An arginine stands out among the largely hydrophobic side chains of this site on a Rho-GAP domain-containing protein from Mytilus galloprovincialis. The binder is a 63-residue miniprotein with two helices. Every structure here, and every gain, loss or tie, is a computed estimate rather than a measurement.

Target sequence: MTFVNVPWEELDRGINAEGIYRIPGNKQQVEILQVKLQEDPNVDIRSLDIQVNTVATVLKSFFKDTEPLIPPNLQEELLEAAEKYVENREAGKEPEIPEKSTRLLGIRGVLRKISPVNYEVLKYFITHLNELSQHKDKHSMDSRNLALCLWPTILRMDFSSYDKMAQSTKIPGEVIQTLIDQCGFFFHGEPEC

Starting binder: MIFKYIKMFLIALDAMIDIAKAMRKDDGDGEELEEEIYDILIKSLKKMVKFQREVEKEEEKEQ

A model of the two together, with the target as the first chain:
């Protein structure tokens, strides 16, 4: 998960959310916490004198072995569909369909290739995020912020290549934001907003 | 397996919402914010560990 573009950068006071997530926990502390949790799930974690980024690292490790909802080849197609809209606009092509609709149709075409089970899970998550974004005054989380915080979790991109993706990583967040904002179009048979 | 993924995602989502709430209340005291985030992550981790143990028990019964 990346917080490079998270809204938390305005809160730069020593350790911020970006630092907590980006700086991996000390390997020895991670192992200590994992062993203690295996022995007693109710252990007093604060008593172990373990840094907060270590806790975050152990939490992230639970997702390490799960299969991604969208397989990597479809993730690549999804990002390409989102980028193709920008390329066509810059080339001055004259599509009969509005540029926004062309991008949405491309994205939807990729989503239709996802297995039926994973599609229903994705539909569930995005529908839930859409509902949260409509109540942003209570939760401080509009669709942009939700997408920025959650796109690595939803897409499960390879963390080892994280730095290489930073130069072009706005597209994954924008795709997730688009899924949230256009949830009715993608998952509920409704027209685009 | 699908319910495991949904439950894990919801646990992480609850943590992210709580962190966002803590950041909106922050008056610039980074140590207080870090303490709140620490508590949120600990709570989320305990839920995840308990859930993982329940999954392991169910898998043993199915064998």
């Amino acid at each position: 998960m990346t917080f490079v573009n998270v809204p938390w950068e305005e809160l730069d006071r020593g350790i911020n959310a970006e630092g907590i997530y980006r700086i991996p926990g000390n390997k020895q502390q991670v192992e200590i916490l994992q062993v203690k949790l295996q022995e007693d799930p109710n252990v007093d974690i604060r008593s172990l004198d373990i840094q907060v980024n270590t806790v975050a690292t152990v939490l992230k490790s639970f997702f390490k072995d799960t299969e991604p909802l969208i397989p990597p080849n479809l993730q690549e197609e999804l990002l390409e569909a989102a980028e193709k809209y920008v390329e066509n606009r810059e080339a001055g092509k004259e599509p009969e369909i509005p540029e926004k609709s062309t991008r949405l149709l491309g994205i939807r075409g990729v989503l239709r290739k996802i297995s039926p089970v994973n599609y229903e899970v994705l539909k569930y998550f995005i529908t839930h995020l859409n509902e949260l974004s409509q109540h942003k005054d209570k939760h401080s989380m509009d669709s942009r912020n939700l997408a920025l915080c959650l796109w690595p979790t939803i897409l499960r991109m390879d963390f080892s290549s994280y730095d290489k993706m930073a130069q072009s990583t706005k597209i994954p967040g924008e795709v997730i934001q688009t899924l949230i904002d256009q949830c009715g179009f993608f998952f509920h048979g409704e027209p685009e907003c | 397996m699908i319910f495991k993924y949904i439950k894990m995602f919801l646990i992480a989502l609850d943590a992210m919402i709580d962190i966002a709430k803590a950041m909106r209340k922050d008056d610039g005291d980074g140590e207080e914010l870090e303490e709140e985030i620490y508590d949120i992550l600990i709570k989320s981790l305990k839920k995840m560990v308990k859930f993982q143990r329940e999954v392991e028990k169910e898998e043993e019964k199915e064998q």

That arginine is the target's Arg46, which starts out salt-bridged to the binder's Glu35 and Asp39. The binder's first helix lies along target Phe63, Tyr124 and Phe125, and its second along Ile45, Val55, Leu59 and Phe62. Each variant makes substitutions in the template, the best binder so far.

Problem: What does Ile42Phe do in the second helix?

Solution: The variant is predicted to bind far worse. The binder's Ile42 rests against target Ile45 and Arg46, whereas with phenylalanine no reliable complex emerges. The ring is probably too bulky for this space.

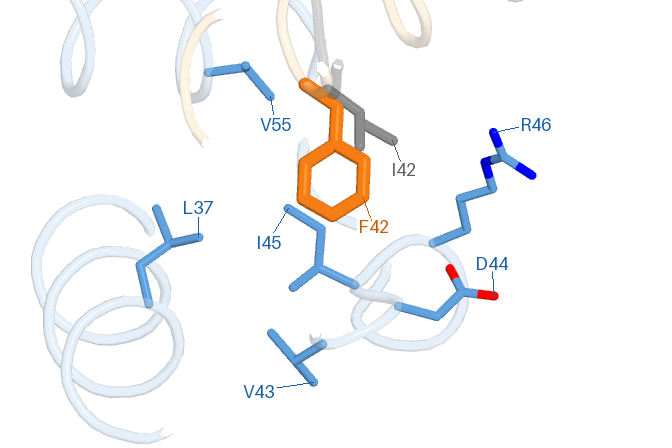
Ile42Phe near target Ile45, Arg46 and Val55, with the old side chain gray, the new one orange and target residues blue. Each close-up shows one of several predicted models, with close polar atoms joined by dashes; only those that persist from model to model count as bonds in the text.

Problem: How does Lys46Gln fare, one turn along?

Solution: It is superior by the score and becomes the template. The lysine lies against target Ile45, while glutamine hydrogen-bonds to the backbone of target Val43. A neutral amide seems well suited to this loop's exposed backbone.

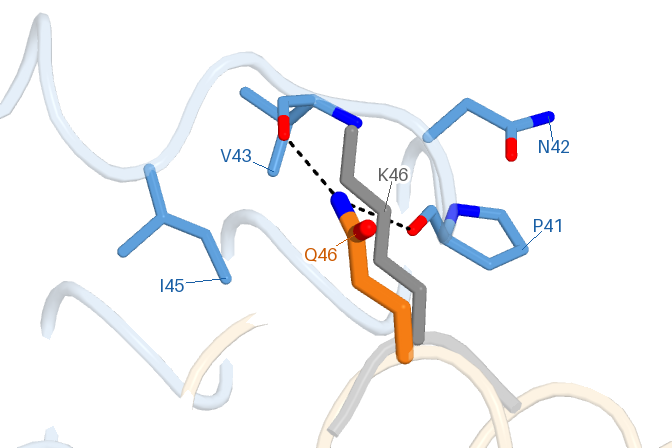
Lys46Gln with target Pro41, Asn42, Val43 and Ile45.

Problem: What follows from Ala12Phe in the first helix?

Solution: Predicted binding is about the same, so alanine stays. Alanine touches target Phe63, and the ring adds Tyr21, Leu59 and Thr153. However, binder residues 10, 17 and 20 lose contacts, which may cancel the gain.

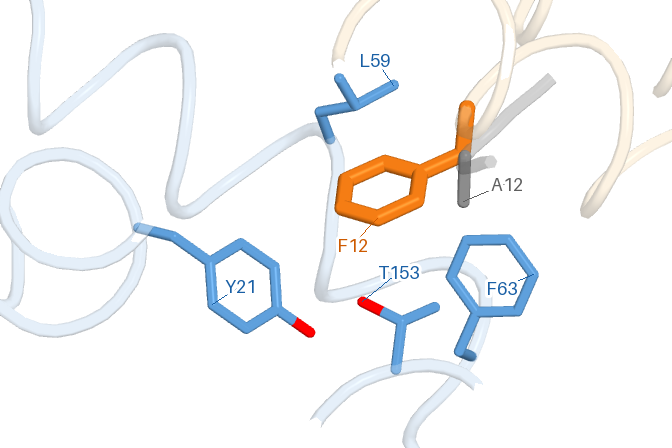
Ala12Phe with target Tyr21, Leu59, Phe63 and Thr153.

Problem: What is the joint effect of Tyr5Arg/Glu35Ile/Leu41Met/Met48Ala?

Solution: This variant is far inferior by the score. The binder's Arg5 gains a hydrogen bond to target Asn118, and its Met41 reaches target Ile20 and Ala56. But isoleucine at 35 gives up the salt bridge to target Arg46, and alanine at 48 keeps only Phe62 of methionine's partners, losing Leu59 and Phe63. Either loss could matter, though neither is isolated.

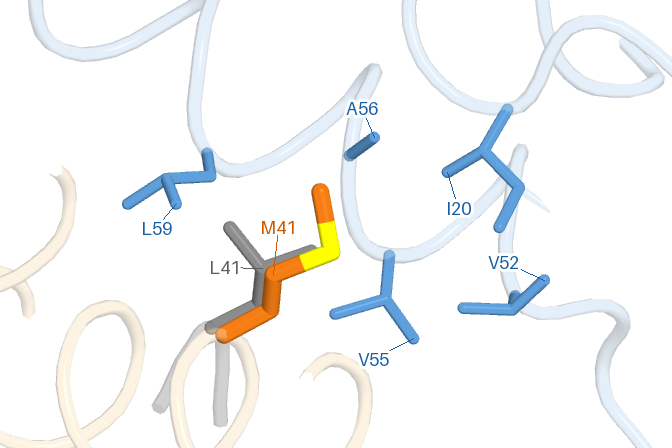
Leu41Met with target Ile20, Val52, Val55, Ala56 and Leu59.

Problem: What does the charge reversal Lys25Asp do?

Solution: The score is essentially level, and the template stands. Neither side chain keeps contact with the target, which probably explains the indifference.

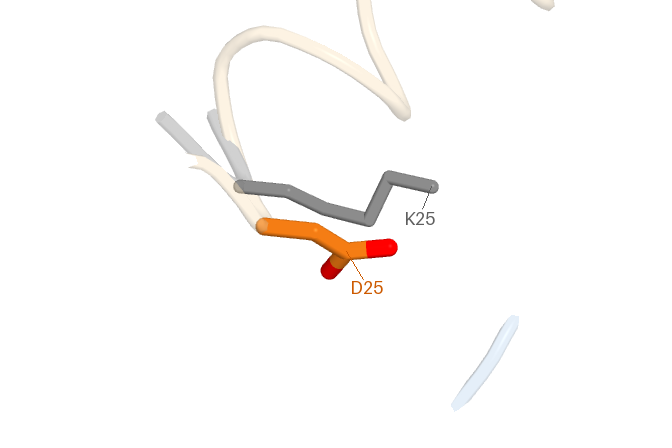
Lys25Asp, with no target residue close enough to draw.

Problem: How do four larger side chains, Ala12His/Ile17Trp/Ala20Leu/Glu35Trp, compare with the template?

Solution: Together they are predicted to bind much worse. The histidine hydrogen-bonds to target Thr153, the tryptophan at 17 trades target Leu150 for Leu132, Met141 and Leu146, and the leucine adds Met141. Meanwhile, the salt bridge from position 35 disappears, as does the binder's Gln46 hydrogen bond. The new contacts apparently fail to compensate, but no single substitution can be blamed.

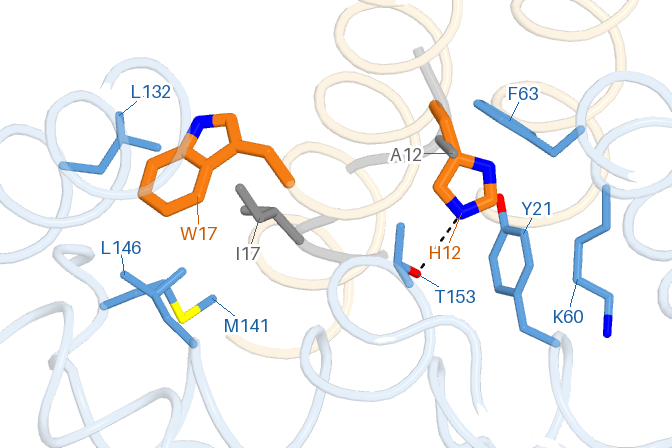
Ala12His and Ile17Trp with target Phe63, Leu132, Met141, Leu146 and Thr153.

Problem: What happens with Phe9Ile?

Solution: Predicted binding is worse, and the variant is set aside. Phenylalanine sits against target Phe63 and Phe125, while isoleucine only grazes Phe63. In this pose, the shorter side chain seems unable to span the gap.

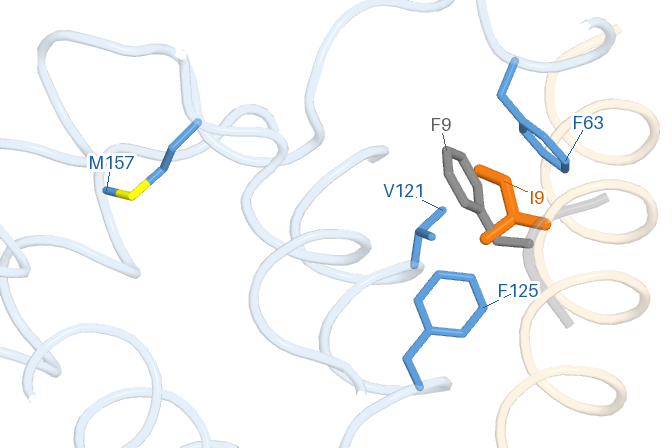
Phe9Ile with target Phe63, Val121 and Phe125.

Problem: Where does Asp39Trp/Gln46Leu/Val49Leu/Arg53Ile lead?

Solution: It is greatly inferior by the score. No dependable binding arrangement is found. In the template, three of these residues make polar links to the target: the salt bridge to Arg46 and hydrogen bonds to the backbones of Val43 and Gln38. The hydrophobic replacements cannot supply these, and leucine may also crowd the valine's place against target Leu37, Pro41 and Phe62.

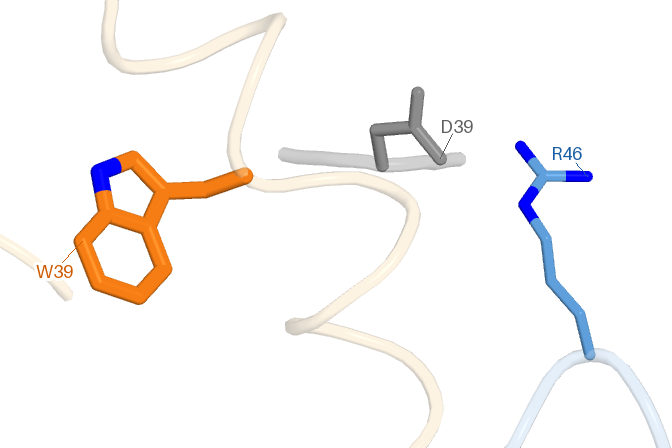
Asp39Trp near target Arg46, with the variant laid onto the template's pose.

Problem: And what of Tyr5Ala/Ile37Val/Met48Pro/Arg53Trp?

Solution: This set is predicted to bind far worse. Its placement is too uncertain to read. The binder's Tyr5 and Ile37 have little or no target contact to lose, but its Met48 covers target Leu59, Phe62 and Phe63, and its Arg53 bonds to the backbone of target Gln38. A helix-disrupting proline is a plausible culprit, though not tested alone.

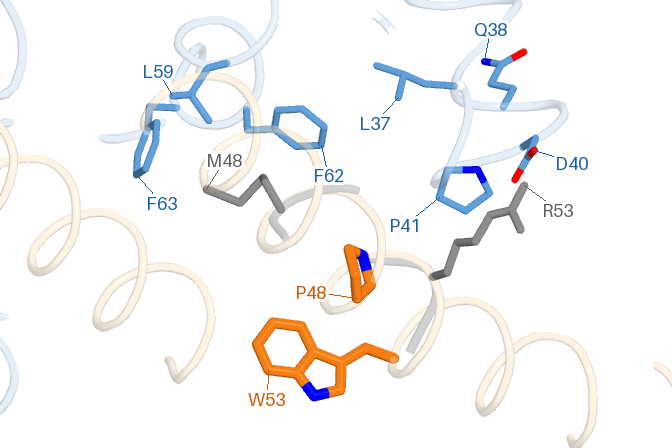
Arg53Trp and Met48Pro, laid onto the template's pose, near target Gln38, Pro41, Leu59 and Phe62.

Problem: What comes of Ile2Glu/Phe9Ile/Ala20Leu/Tyr38Glu?

Solution: The combination is predicted to bind better and is carried forward. The pose shifts. Leucine at 20 exchanges alanine's contact with target Cys149 for Leu132, Met141 and Leu146. Glutamate at 38 gives up tyrosine's broader packing and its hydrogen bond, but forms a salt bridge with target Arg46. Isoleucine at 9 now meets target Phe3 and Phe63, glutamate at 2 stays clear, and the binder's Asp14 gains a hydrogen bond to target Tyr124.

Phe9Ile and Ala20Leu have both appeared in inferior variants, so their value may depend on their company and the pose. The credit belongs to the set.

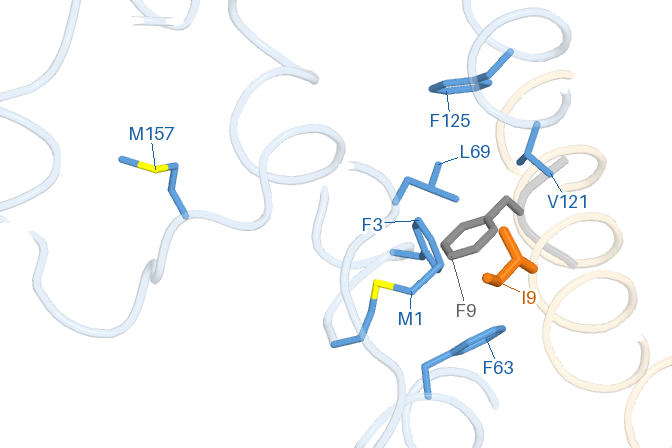
Phe9Ile with target Phe3, Phe63, Leu69 and Phe125.

Problem: Does Lys57Arg change anything?

Solution: The two designs are about even by the score, so lysine remains. The charge is preserved, and neither residue engages the target.

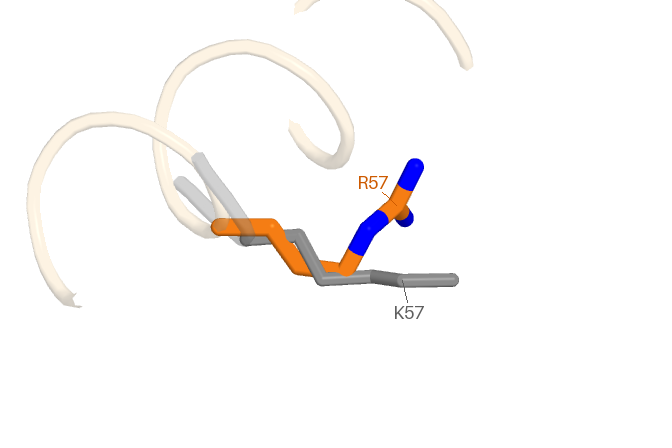
Lys57Arg, with no target residue near enough to show.

Problem: What about Asp27Gly, in the loop between the binder's helices?

Solution: It is inferior by the score. Aspartate only brushes target Lys138, but with glycine the binder also loses the backbone hydrogen bond from its Asp26 to that lysine, and its Arg24 leaves target Met141. Added flexibility or the lost negative charge may unsettle this end.

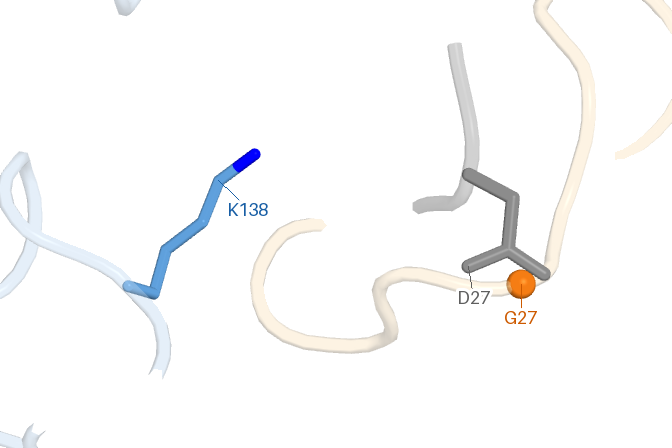
Asp27Gly beside target Lys138.

Problem: How does Ile17Ala compare?

Solution: The variant is predicted to bind far worse. Isoleucine nestles among target Tyr124, Phe125 and His128, and with alanine no credible complex forms. A methyl group is probably too small to fill this aromatic patch.

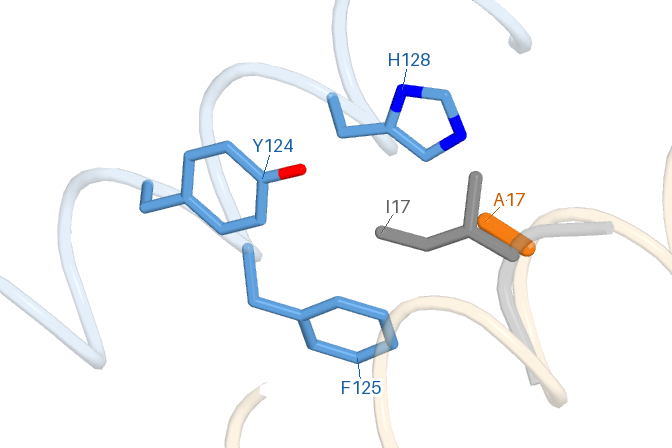
Ile17Ala with target Tyr124, Phe125 and His128.

Problem: What is the effect of Leu20Trp?

Solution: By the score it is far inferior. Tryptophan keeps leucine's partners, target Leu132, Met141 and Leu146, and adds Leu11, Leu129 and Leu150. Yet the binder's Ile17 loses target Phe125, and its Arg24 loses Met141. The large ring seems to gain its contacts by displacing its neighbors.

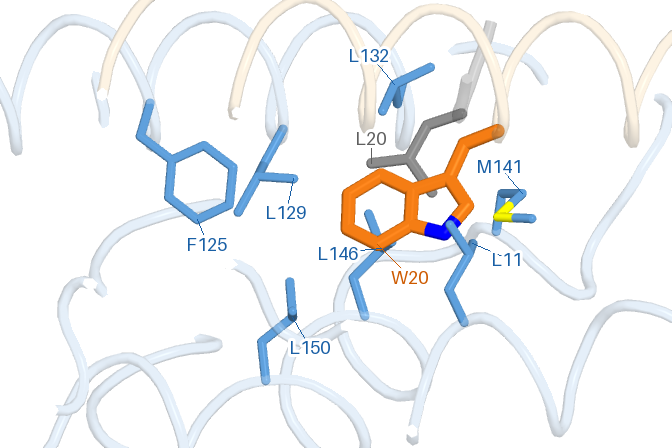
Leu20Trp with target Leu11, Leu129, Leu132, Met141, Leu146 and Leu150.

Problem: How does the pair Tyr5Asn/Met16Glu perform?

Solution: It is superior by the score and becomes the template. Asparagine lightly touches target Thr66 and Glu67, where tyrosine lay against Thr66. Glutamate retains methionine's contact with target Phe125 and adds Leu150. A charge beside hydrophobic residues is usually costly, so these contacts do not readily explain the gain.

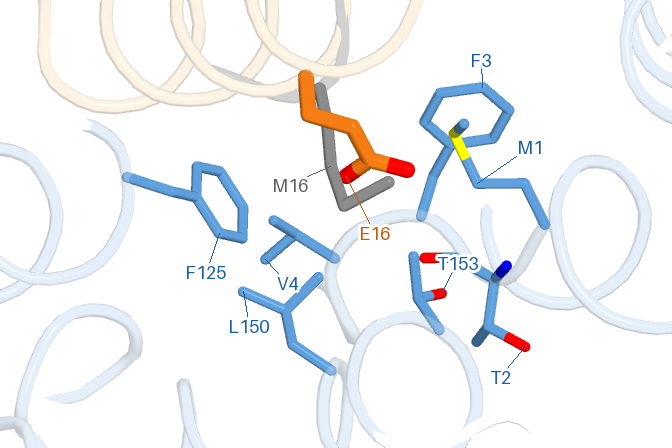
Met16Glu with target Phe3, Phe125, Leu150 and Thr153.

Problem: What does Gln52Lys do toward the end of the second helix?

Solution: This variant is predicted to bind better, and lysine is kept. Both side chains lie against target Phe62, a ring that could suit lysine's hydrocarbon stem and positive tip. Elsewhere, the binder's Asn5 and Gln46 gain hydrogen bonds to the backbones of target Glu67 and Val43, so the benefit may be indirect.

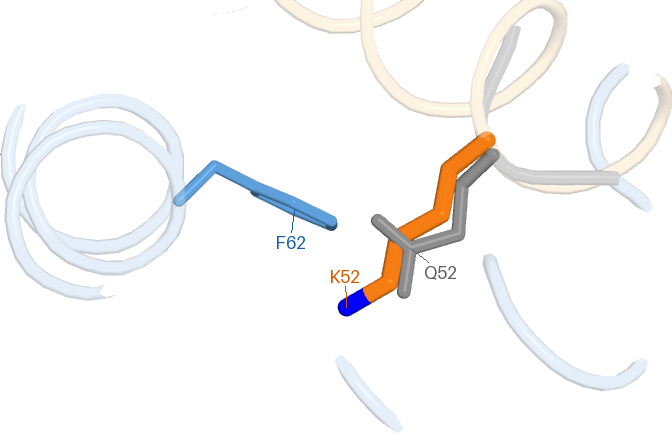
Gln52Lys against target Phe62.

Problem: How does Ala12Phe behave on this template?

Solution: Predicted binding again hardly moves, and alanine is retained. The ring adds target Tyr21, Leu59 and Lys60 to Phe63, while the binder's Glu16 loses target Leu150. There appears to be room here, but little reward for filling it.

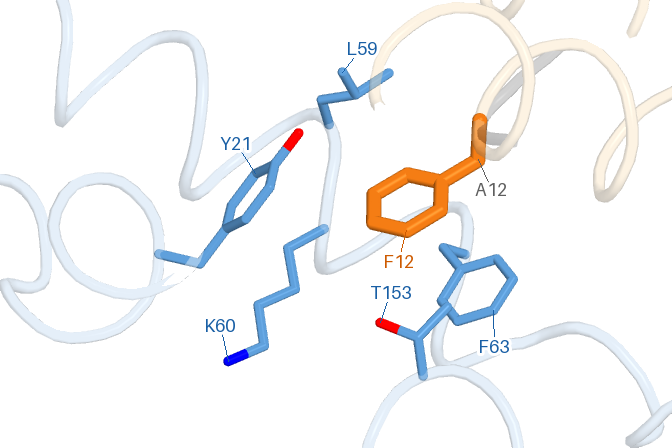
Ala12Phe with target Tyr21, Leu59, Lys60 and Phe63.

Problem: What results from Leu10Phe/Ile19Val/Asp39Tyr/Gln46Arg?

Solution: The variant is predicted to bind much worse. Phenylalanine keeps leucine's contacts with target Val121 and Tyr124, valine only skims target Tyr21, and arginine preserves the hydrogen bond to target Val43 while losing Ile45. Tyrosine forfeits the salt bridge to target Arg46, and the binder's Lys50 loses its bond to target Asn42. The missing salt bridge is a likely contributor, but it is not isolated.

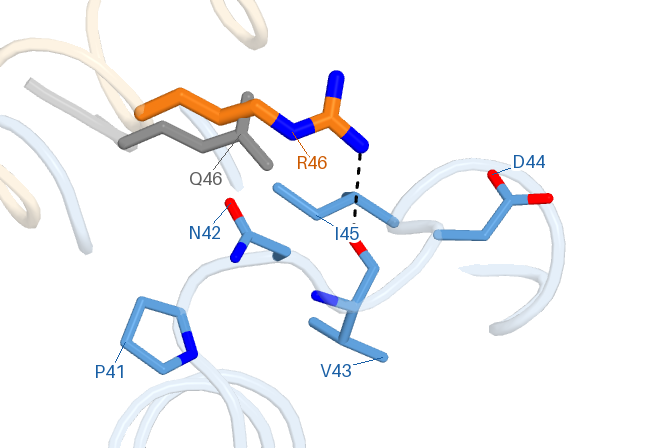
Gln46Arg with target Asn42, Val43, Asp44 and Ile45.

The best design overall carries Ile2Glu/Tyr5Asn/Phe9Ile/Met16Glu/Ala20Leu/Tyr38Glu/Lys46Gln/Gln52Lys. It is predicted to bind far better than the starting binder, with a confidently modelled interface.

Final binder: MEFKNIKMILIALDAEIDILKAMRKDDGDGEELEEEIEDILIKSLQKMVKFKREVEKEEEKEQ

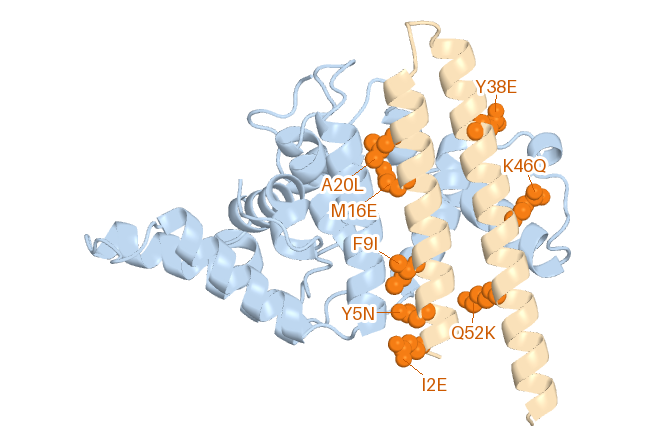
The whole final complex, with the target pale blue, the binder pale orange and side chains that differ from the start as orange spheres.

The predictions favor a hydrophobic core of medium-sized binder side chains. In the first helix, these are isoleucine at 17 against target Tyr124, Phe125 and His128, and leucine at 20 against Leu132 and Leu146. In the second, Ile42, Leu45, Met48 and Val49 cover the target surface formed by Leu37, Ile45, Val55, Leu59 and Phe62.

Around that core, the predictions favor glutamine at binder position 46 for the backbone of target Val43, and lysine at 52 beside target Phe62. They also favor keeping acidic side chains near target Arg46, and arginine at 53 for the backbone of target Gln38, although that evidence comes only from combined substitutions.

They disfavor large rings in place of the binder's Ile42 or Leu20, alanine at 17 and glycine at 27. Positions 12, 25 and 57 tolerate the substitutions tried, while the choice at 9 appears to depend on the rest of the design. Extra contacts alone are a poor guide, particularly when neighboring residues lose theirs.